Side-chain replacements in a minibinder against ABCD3

The target is the ABC transporter domain of human ATP-binding cassette sub-family D member 3 (ABCD3).

Target sequence: IKFDHVPLATPNGDVLIRDLNFEVRSGANVLICGPNGCGKSSLFRVLGELWPLFGGRLTKPERGKLFYVPQRPYMTLGTLRDQVIYPDGREDQKRKGISDLVLKEYLDNVQLGHILEREGGWDSVQDWMDVLSGGEKQRMAMARLFYHKPQFAILDECTSAVSVDVEGYIYSHCRKVGITLFTVSHRKSLWKHHEYYLHMDGRGNYEFKQITEDTVEFGS

Starting binder sequence: NEEEEEELKYKAAFLMNFLMSEYDADQKKVDEFIELYLEINRKKEYTEEALEKLKNKLREVIGEEAAKEFFESIR

Co-folded model of the target and the binder:
């Protein structure tokens, strides 16, 4: 993914960053940091192709899927299975040759495997937004991430309600299967999982640099 | 085609999570908006009437000012 002289602005034209330039190769995780309102949501709108560029050029792999995993993930209407495979349906799962046993492994790996018995099996229907706790939603969204294996994913404060061990597994597994991550977090434990940081100061400035042992933490 | 439909599904999923997170929007209203979004994009009928319907539904989900800002990004 490459930003080439891209201005970041709100839809009404308020300029947040005049000239954003950086490149991320597959396998290079980026830690995104800065105060609230610094331009993170506008960056995600551009990455998700939710609004047009006002200038410059954004280069993305054409076949690269991009997932957005927020702190409070969406839980779809439907079955428990649907929560893991969303936006796929059961016919898509069958076509891809992915068994329910594999879905169970995804849940077990994020310490959510017990939910299958608790909720009455894969075909159980519930109001999952109400039934699942915040941490259960985050774990479910990670299982969903593992099912789809997108080329890129945005993780926006989405491990705040999970243990350090589960967090470590998520980042290690994403690296193993080739998911490149853009992480928004202030958690010190996550720096070791990222190659670069993108710091936006909220005043129109940004810094994109490789994370080294000399790197000063932002937002502490 | 199948590639276009798959890309649309993932874009709709991204949009859904983004609206829920950024605007703390009600899930039922977001679902209604996303269904309309998918309908318009699947038919590829980008008439003024269709876009106005989409804009109106978005206003119901995230409010008028936020919808103005957001709609410019999805047209």
């Amino acid at each position: 993914i490459k930003f080439d002289h891209v201005p970041l602005a709100t839809p009404n034209g308020d300029v947040l960053i005049r000239d954003l330039n950086f490149e991320v190769r597959s396998g290079a995780n980026v830690l995104i940091c800065g105060p609230n309102g610094c331009g993170k949501s506008s960056l995600f709108r551009v990455l998700g192709e939710l609004w047009p560029l006002f200038g410059g050029r954004l280069t993305k792999p054409e076949r690269g899927k991009l997932f957005y995993v927020p702190q409070r993930p969406y839980m779809t209407l439907g079955t428990l299975r649907d929560q893991v495979i969303y936006p796929d349906g059961r016919e898509d799962q069958k076509r891809k040759g992915i068994s329910d046993l594999v879905l169970k492994e995804y849940l077990d790996n994020v310490q959510l495997g017990h939910i299958l018995e608790r909720e009455g099996g894969w075909d159980s229907v519930q109001d999952w937004m109400d039934v699942l706790s915040g941490g259960e939603k985050q774990r479910m969204a990670m299982a969903r991430l593992f099912y789809h294996k997108p080329q890129f994913a945005i993780l926006d404060e989405c491990t705040s309600a999970v243990s350090v061990d589960v967090e470590g597994y998520i980042y290690s597994h994403c690296r193993k299967v080739g998911i490149t991550l853009f992480t928004v977090s202030h958690r010190k434990s996550l720096w070791k999982h990222h190659e670069y940081y993108l710091h936006m100061d909220g005043r129109g400035n940004y810094e994109f640099k490789q994370i080294t042992e000399d790197t000063v933490e932002f937002g502490s | 085609n199948e590639e276009e439909e798959e890309e649309l599904k993932y874009k709709a999923a991204f949009l859904m999570n983004f609206l829920m997170s950024e605007y703390d929007a009600d899930q039922k209203k977001v679902d209604e908006f996303i269904e309309l979004y998918l309908e318009i994009n699947r038919k590829k009928e980008y008439t003024e009437e269709a876009l106005e319907k989409l804009k109106n539904k978005l206003r119901e989900v995230i409010g008028e000012e936020a919808a103005k800002e957001f709609f410019e990004s999805i047209r």

Every structure and binding outcome here is predicted, not measured.

1. The binder replacements Met16→Ala and Ser21→His in helix 1, with Asp31→His in helix 2, are predicted to improve binding greatly over the starting design. Ala16 stays against target Tyr74 but gives up target Tyr86, while His21 keeps the serine's contact with target Pro70. His31 retains the hydrogen bond to Tyr74 and now also lies against that ring and target Leu77. Binder Met20 gains a backbone hydrogen bond to target Arg72, and binder Glu22 a salt bridge to target Arg45. A better fit around Tyr74 may be the reason, though no single replacement can take the credit. This variant becomes the parent sequence.

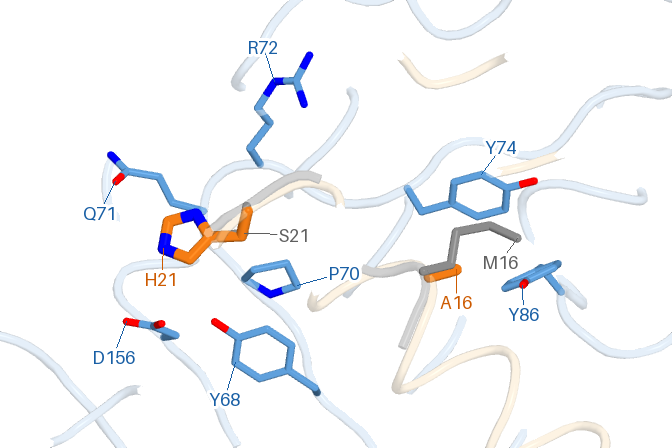
Ser21→His and Met16→Ala, with old side chains in gray, new ones in orange and target residues, including Pro70, Tyr74 and Tyr86, in blue. Each close-up shows one of several predicted models, with close polar atoms joined by dashes; the text counts only contacts that most of the models share.

2. Ser73→Gly, in helix 4, is predicted to be tolerated, without benefit. The serine hydrogen-bonds to the backbone of target Leu50 and rests against target Trp51 and Pro52, whereas glycine only grazes this loop. Either those contacts are worth little, or gains elsewhere, such as binder Phe70 meeting Trp51, offset them. The parent sequence stays.

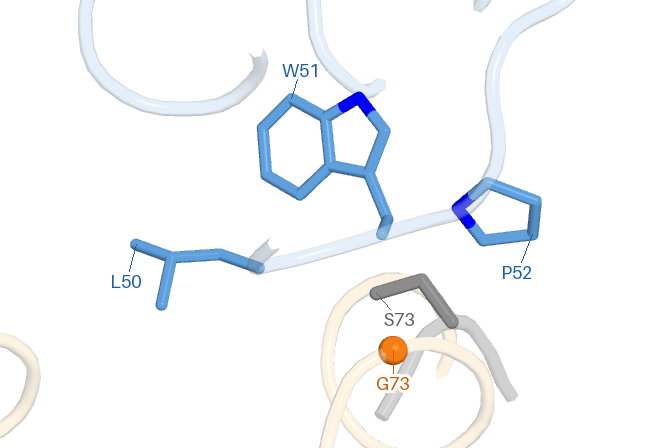
Ser73→Gly beside target Leu50, Trp51 and Pro52.

3. With Asp24→Phe, in the loop after helix 1, the variant scores about level with the parent sequence. A salt bridge to target Arg72 gives way to an aromatic ring lying against the same residue. Arginine can partner either a carboxylate or a ring, so this may be an even trade. Asp24 is retained.

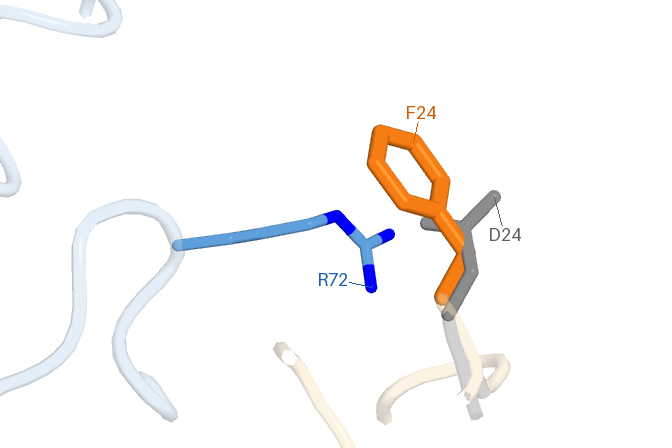
Asp24→Phe next to target Arg72.

4. Glu6→Arg and Glu7→Asp in helix 1, with Glu39→Ser in helix 2, leave predicted binding essentially unchanged. Binder Glu6 pairs with target Lys96 but sits near the like charge of target Asp88; arginine pairs with target Glu62 instead. Asp7 settles against target Arg63, and position 39 has no persistent contact either way. Binder Lys9 loses its salt bridge to Asp88, so the charge network seems rearranged for no net gain. None of the three is kept.

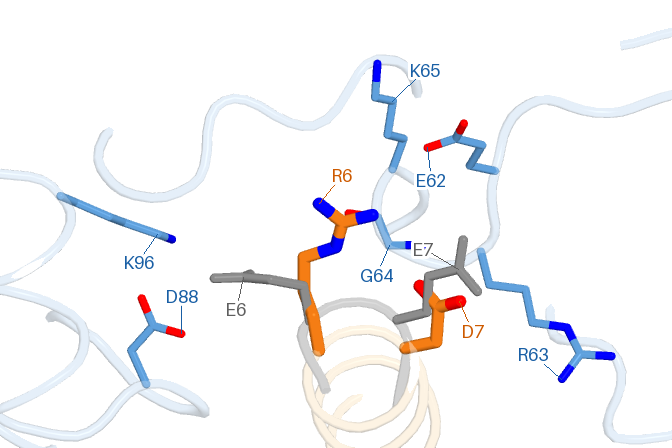
Glu6→Arg and Glu7→Asp among target Glu62, Arg63, Asp88 and Lys96.

5. Combining Tyr10→Glu, Ala13→Val and Met20→Trp, all in helix 1, is expected to reduce affinity. Binder Tyr10 lies among target Lys65, Phe67, Pro87 and His148, hydrogen-bonding to target Lys96 and His148. Glutamate keeps only Lys65, now with a salt bridge. Val13 additionally reaches Phe67, and Trp20 adds hydrogen bonds to the backbone of target Arg72 and Pro73. Losing the tyrosine ring from a largely nonpolar patch is a plausible cause, but the two bulkier side chains could also contribute. The variant is dropped.

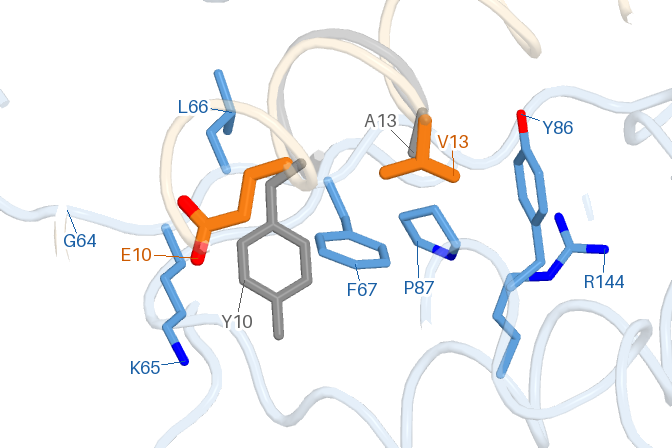
Tyr10→Glu and Ala13→Val with target Lys65, Phe67, Tyr86 and Pro87.

6. When Gln27→Asn in helix 2 is paired with Ser73→Gly in helix 4, the modelled interface improves slightly. The shorter amide preserves the hydrogen bond to the backbone of target Met75 and the contacts with target Tyr74 and Met129, and now also nestles against Met75. Gly73 again largely lets go of the target loop around Trp51. Since glycine alone makes no difference in variant 2, Asn27 probably supplies the gain, perhaps through a closer fit. Both replacements enter the parent sequence.

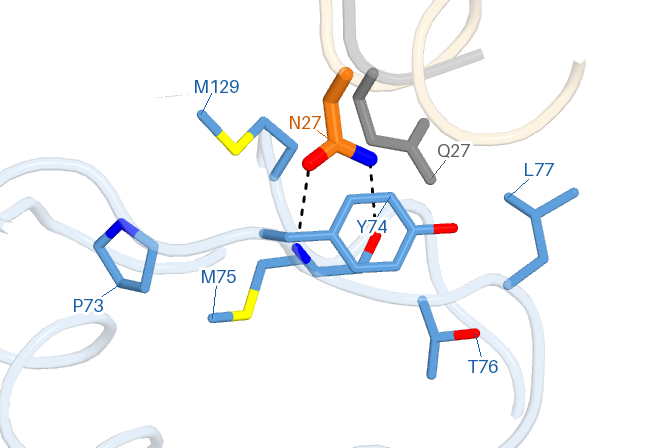
Gln27→Asn alongside target Tyr74, Met75 and Met129.

7. Ala13→Phe, Asn17→Ile and Glu22→Gln, along helix 1, are together predicted to be severely damaging. Phe13 extends beyond target Tyr86 and Pro87 to target Phe67, Thr76 and Arg144, possibly crowding a site where a methyl group suffices. Ile17 still touches target Tyr68 and Pro70, but its side chain cannot hydrogen-bond to the backbone of target Tyr74. Neutral Gln22 forfeits the salt bridge to target Arg45, and the backbone bond from binder Met20 to target Arg72 also goes. These effects cannot be separated, and all three replacements are discarded.

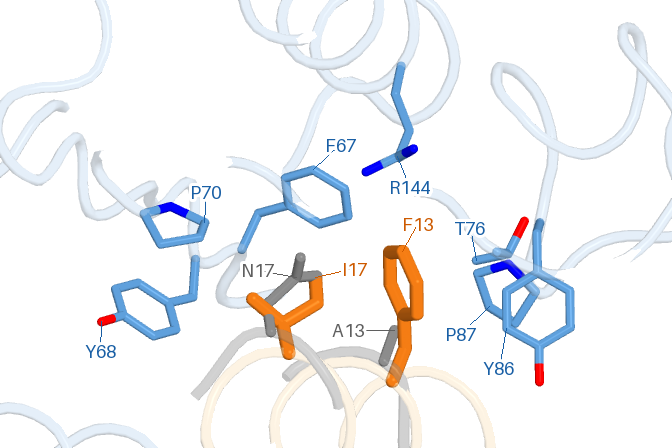
Ala13→Phe and Asn17→Ile amid target Phe67, Tyr68, Pro70, Tyr86 and Pro87.

8. The variant carrying His21→Asp in helix 1 and Ala25→Glu in the following loop scores below the parent sequence. In the parent, His21 lies against target Tyr68 and Pro70 and hydrogen-bonds to target Asp156. Aspartate keeps the first two contacts and bonds to Tyr68, but brings a negative charge up to Asp156. Position 25 holds target Arg72 through its backbone with either side chain, so repulsion at position 21 is the likelier explanation. Neither replacement is adopted.

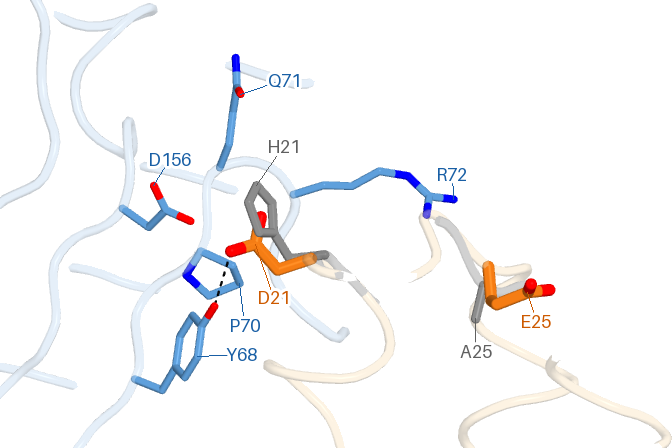
His21→Asp and Ala25→Glu near target Tyr68, Pro70, Arg72 and Asp156.

9. Ala16→Arg and Asn17→Glu in helix 1, with His31→Asp in helix 2, are predicted to impair binding sharply. Arg16 gains a hydrogen bond to target Tyr86 and Glu17 a salt bridge to target Arg144, but Asp31 loses target Leu77 and only skims target Tyr74. The binder shifts on the target, and its Met20 loses the backbone bond to target Arg72. The new polar contacts apparently cannot make up for a disturbed fit around Tyr74. The parent sequence stands.

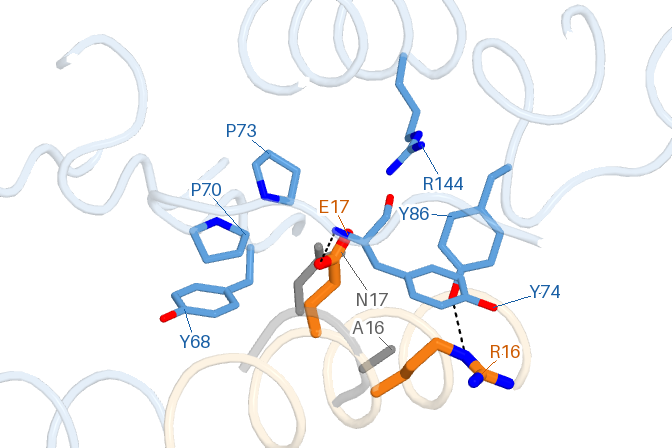
Asn17→Glu and Ala16→Arg with target Tyr68, Tyr74, Tyr86 and Arg144.

10. With Asn17→Gln in helix 1 and Ala50→Ser in helix 3, the modelled interface deteriorates. Binder position 50 has no lasting target contact, which points to Gln17, although an effect on the binder's fold is not excluded. Glutamine keeps the hydrogen bond to the backbone of target Tyr74, yet binder Met20 loses its backbone bond to target Arg72, as in the Ile17 and Glu17 variants. Position 17 may therefore need asparagine's exact size and shape. The variant is set aside.

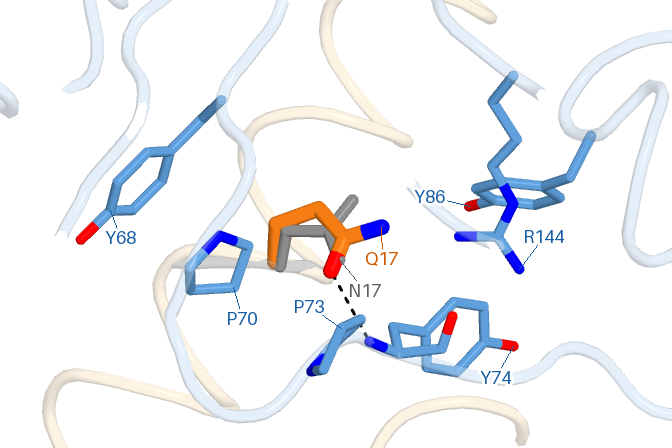
Asn17→Gln among target Tyr68, Pro70 and Tyr74.

11. Phe70→Leu, in helix 4, is predicted to be slightly advantageous. Phenylalanine only brushes target Trp51, and leucine is equally tenuous against target Leu50, so the direct contacts do not explain the result. The benefit may be indirect, as binder Lys11 gains a hydrogen bond to the backbone of target Glu49, and binder Glu22 gains one to target Ser41. Leu70 joins the parent sequence.

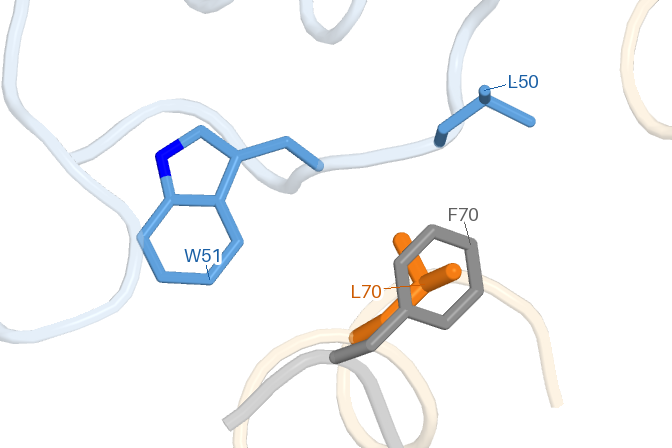
Phe70→Leu beside target Leu50 and Trp51.

12. Glu7→Asp alone, early in helix 1, is expected to leave affinity about where it is. Glutamate has only a glancing contact with target Glu62, whereas aspartate forms a salt bridge with target Arg63. Ion pairs at the rim of an interface compete with water, which may be why this one adds so little. Glu7 remains.

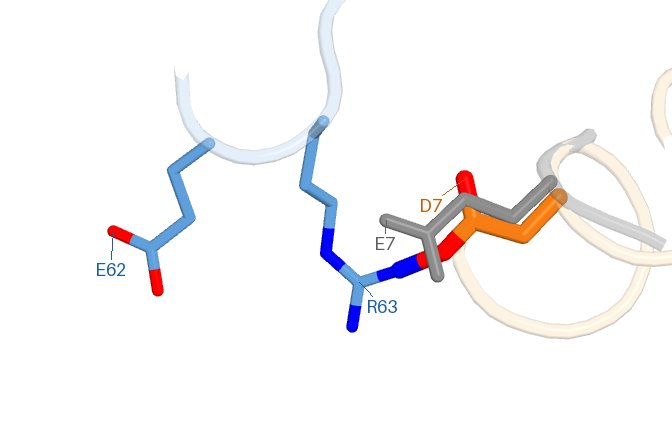
Glu7→Asp next to target Glu62 and Arg63.

13. A variant combining Glu7→Asp and Lys9→Arg in helix 1 with Ala67→Gly in helix 4 scores on a par with the parent sequence. This time Asp7 pairs with target Lys65, suggesting it has no fixed partner. Arg9 reproduces the lysine's contact with target Pro87 and its salt bridges to target Asp88 and Asp92, so either cation seems to serve. Binder position 67 makes no consistent contact before or after. Nothing is carried forward.

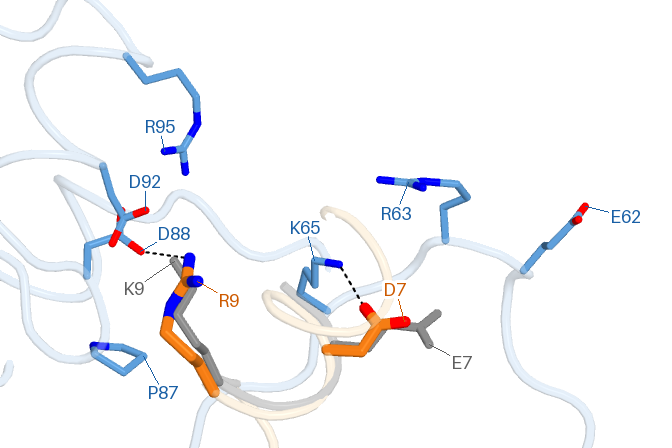
Lys9→Arg and Glu7→Asp with target Lys65, Pro87, Asp88 and Asp92.

14. Asp24→Leu in the loop after helix 1, together with Glu39→Ser in helix 2, is predicted to be tolerated but no better. Leucine gives up the salt bridge to target Arg72 and scarcely reaches that residue, while position 39 again finds no stable partner. Taken with variant 3, this suggests the salt bridge is dispensable. The parent sequence is unchanged.

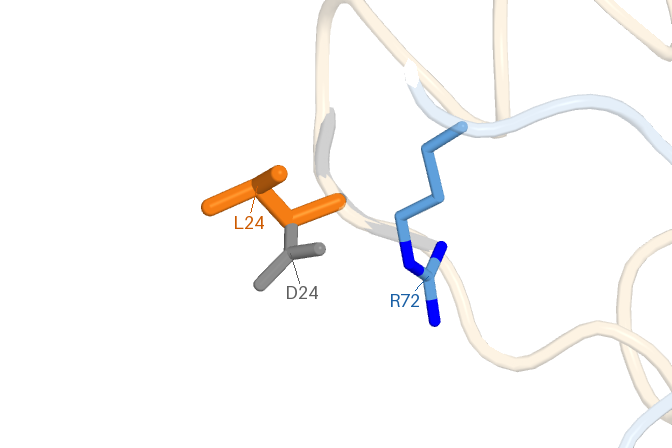
Asp24→Leu near target Arg72.

15. His31→Phe, in helix 2, makes no appreciable difference to predicted binding. Phenylalanine cannot hydrogen-bond to target Tyr74, but it covers that residue and target Leu77 as histidine does. The ring thus appears to matter more than the bond, consistent with the poorer showing of designs carrying Asp31, though those differ elsewhere too. His31 is kept.

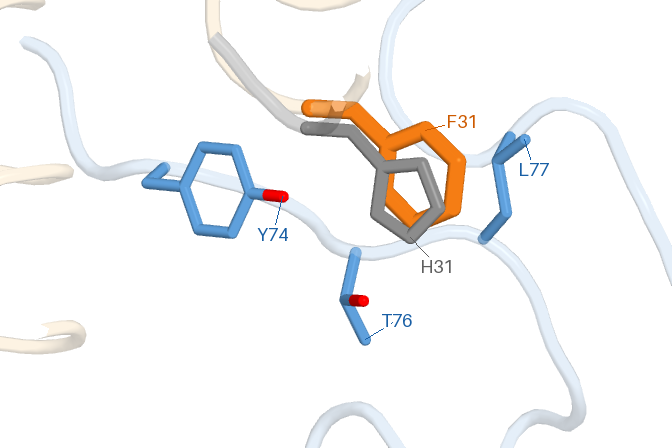
His31→Phe alongside target Tyr74, Thr76 and Leu77.

The best design overall is variant 11, which carries Met16→Ala, Ser21→His, Gln27→Asn, Asp31→His, Phe70→Leu and Ser73→Gly. It scores far above the starting design, with the largest step coming in variant 1, and its interface is predicted with confidence.

Final binder sequence: NEEEEEELKYKAAFLANFLMHEYDADNKKVHEFIELYLEINRKKEYTEEALEKLKNKLREVIGEEAAKELFEGIR

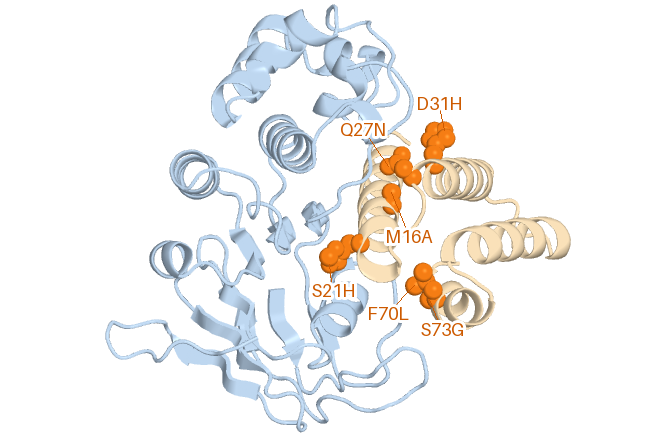
The whole final complex, with the target in pale blue, the binder in pale orange and side chains that differ from the start as orange spheres.

Against this target, the predictions favor a binder whose first helix presents aromatic rings interspersed with small side chains. Binder Tyr10 sits among target Phe67, Pro87 and His148, while binder Phe14 and Phe18, neither of them varied, cover target Leu50 and Tyr68. Between them, the favored designs have alanine at positions 13 and 16 and asparagine at 17, its amide bonded to the target backbone. Target Tyr74 is surrounded by binder Ala16, Met20, a short amide at 27 and a ring at 31, either histidine or phenylalanine.

Around this core, the models favor a cation at binder position 9 for target Asp88 and Asp92, histidine at 21 facing target Asp156, and glutamate at 22 for target Arg45. Binder positions 6, 7, 24 and 73 accept the replacements tried, and leucine is marginally preferred at 70. The changes to avoid, with the caution that each is seen only in combination, are an acid at 10, 21 or 31, extra bulk at 13 or 16, and isoleucine, glutamate or glutamine at 17. Extra salt bridges at the rim bring little predicted benefit, and preserving the close fit around target Arg72 to Tyr74 appears to count for more.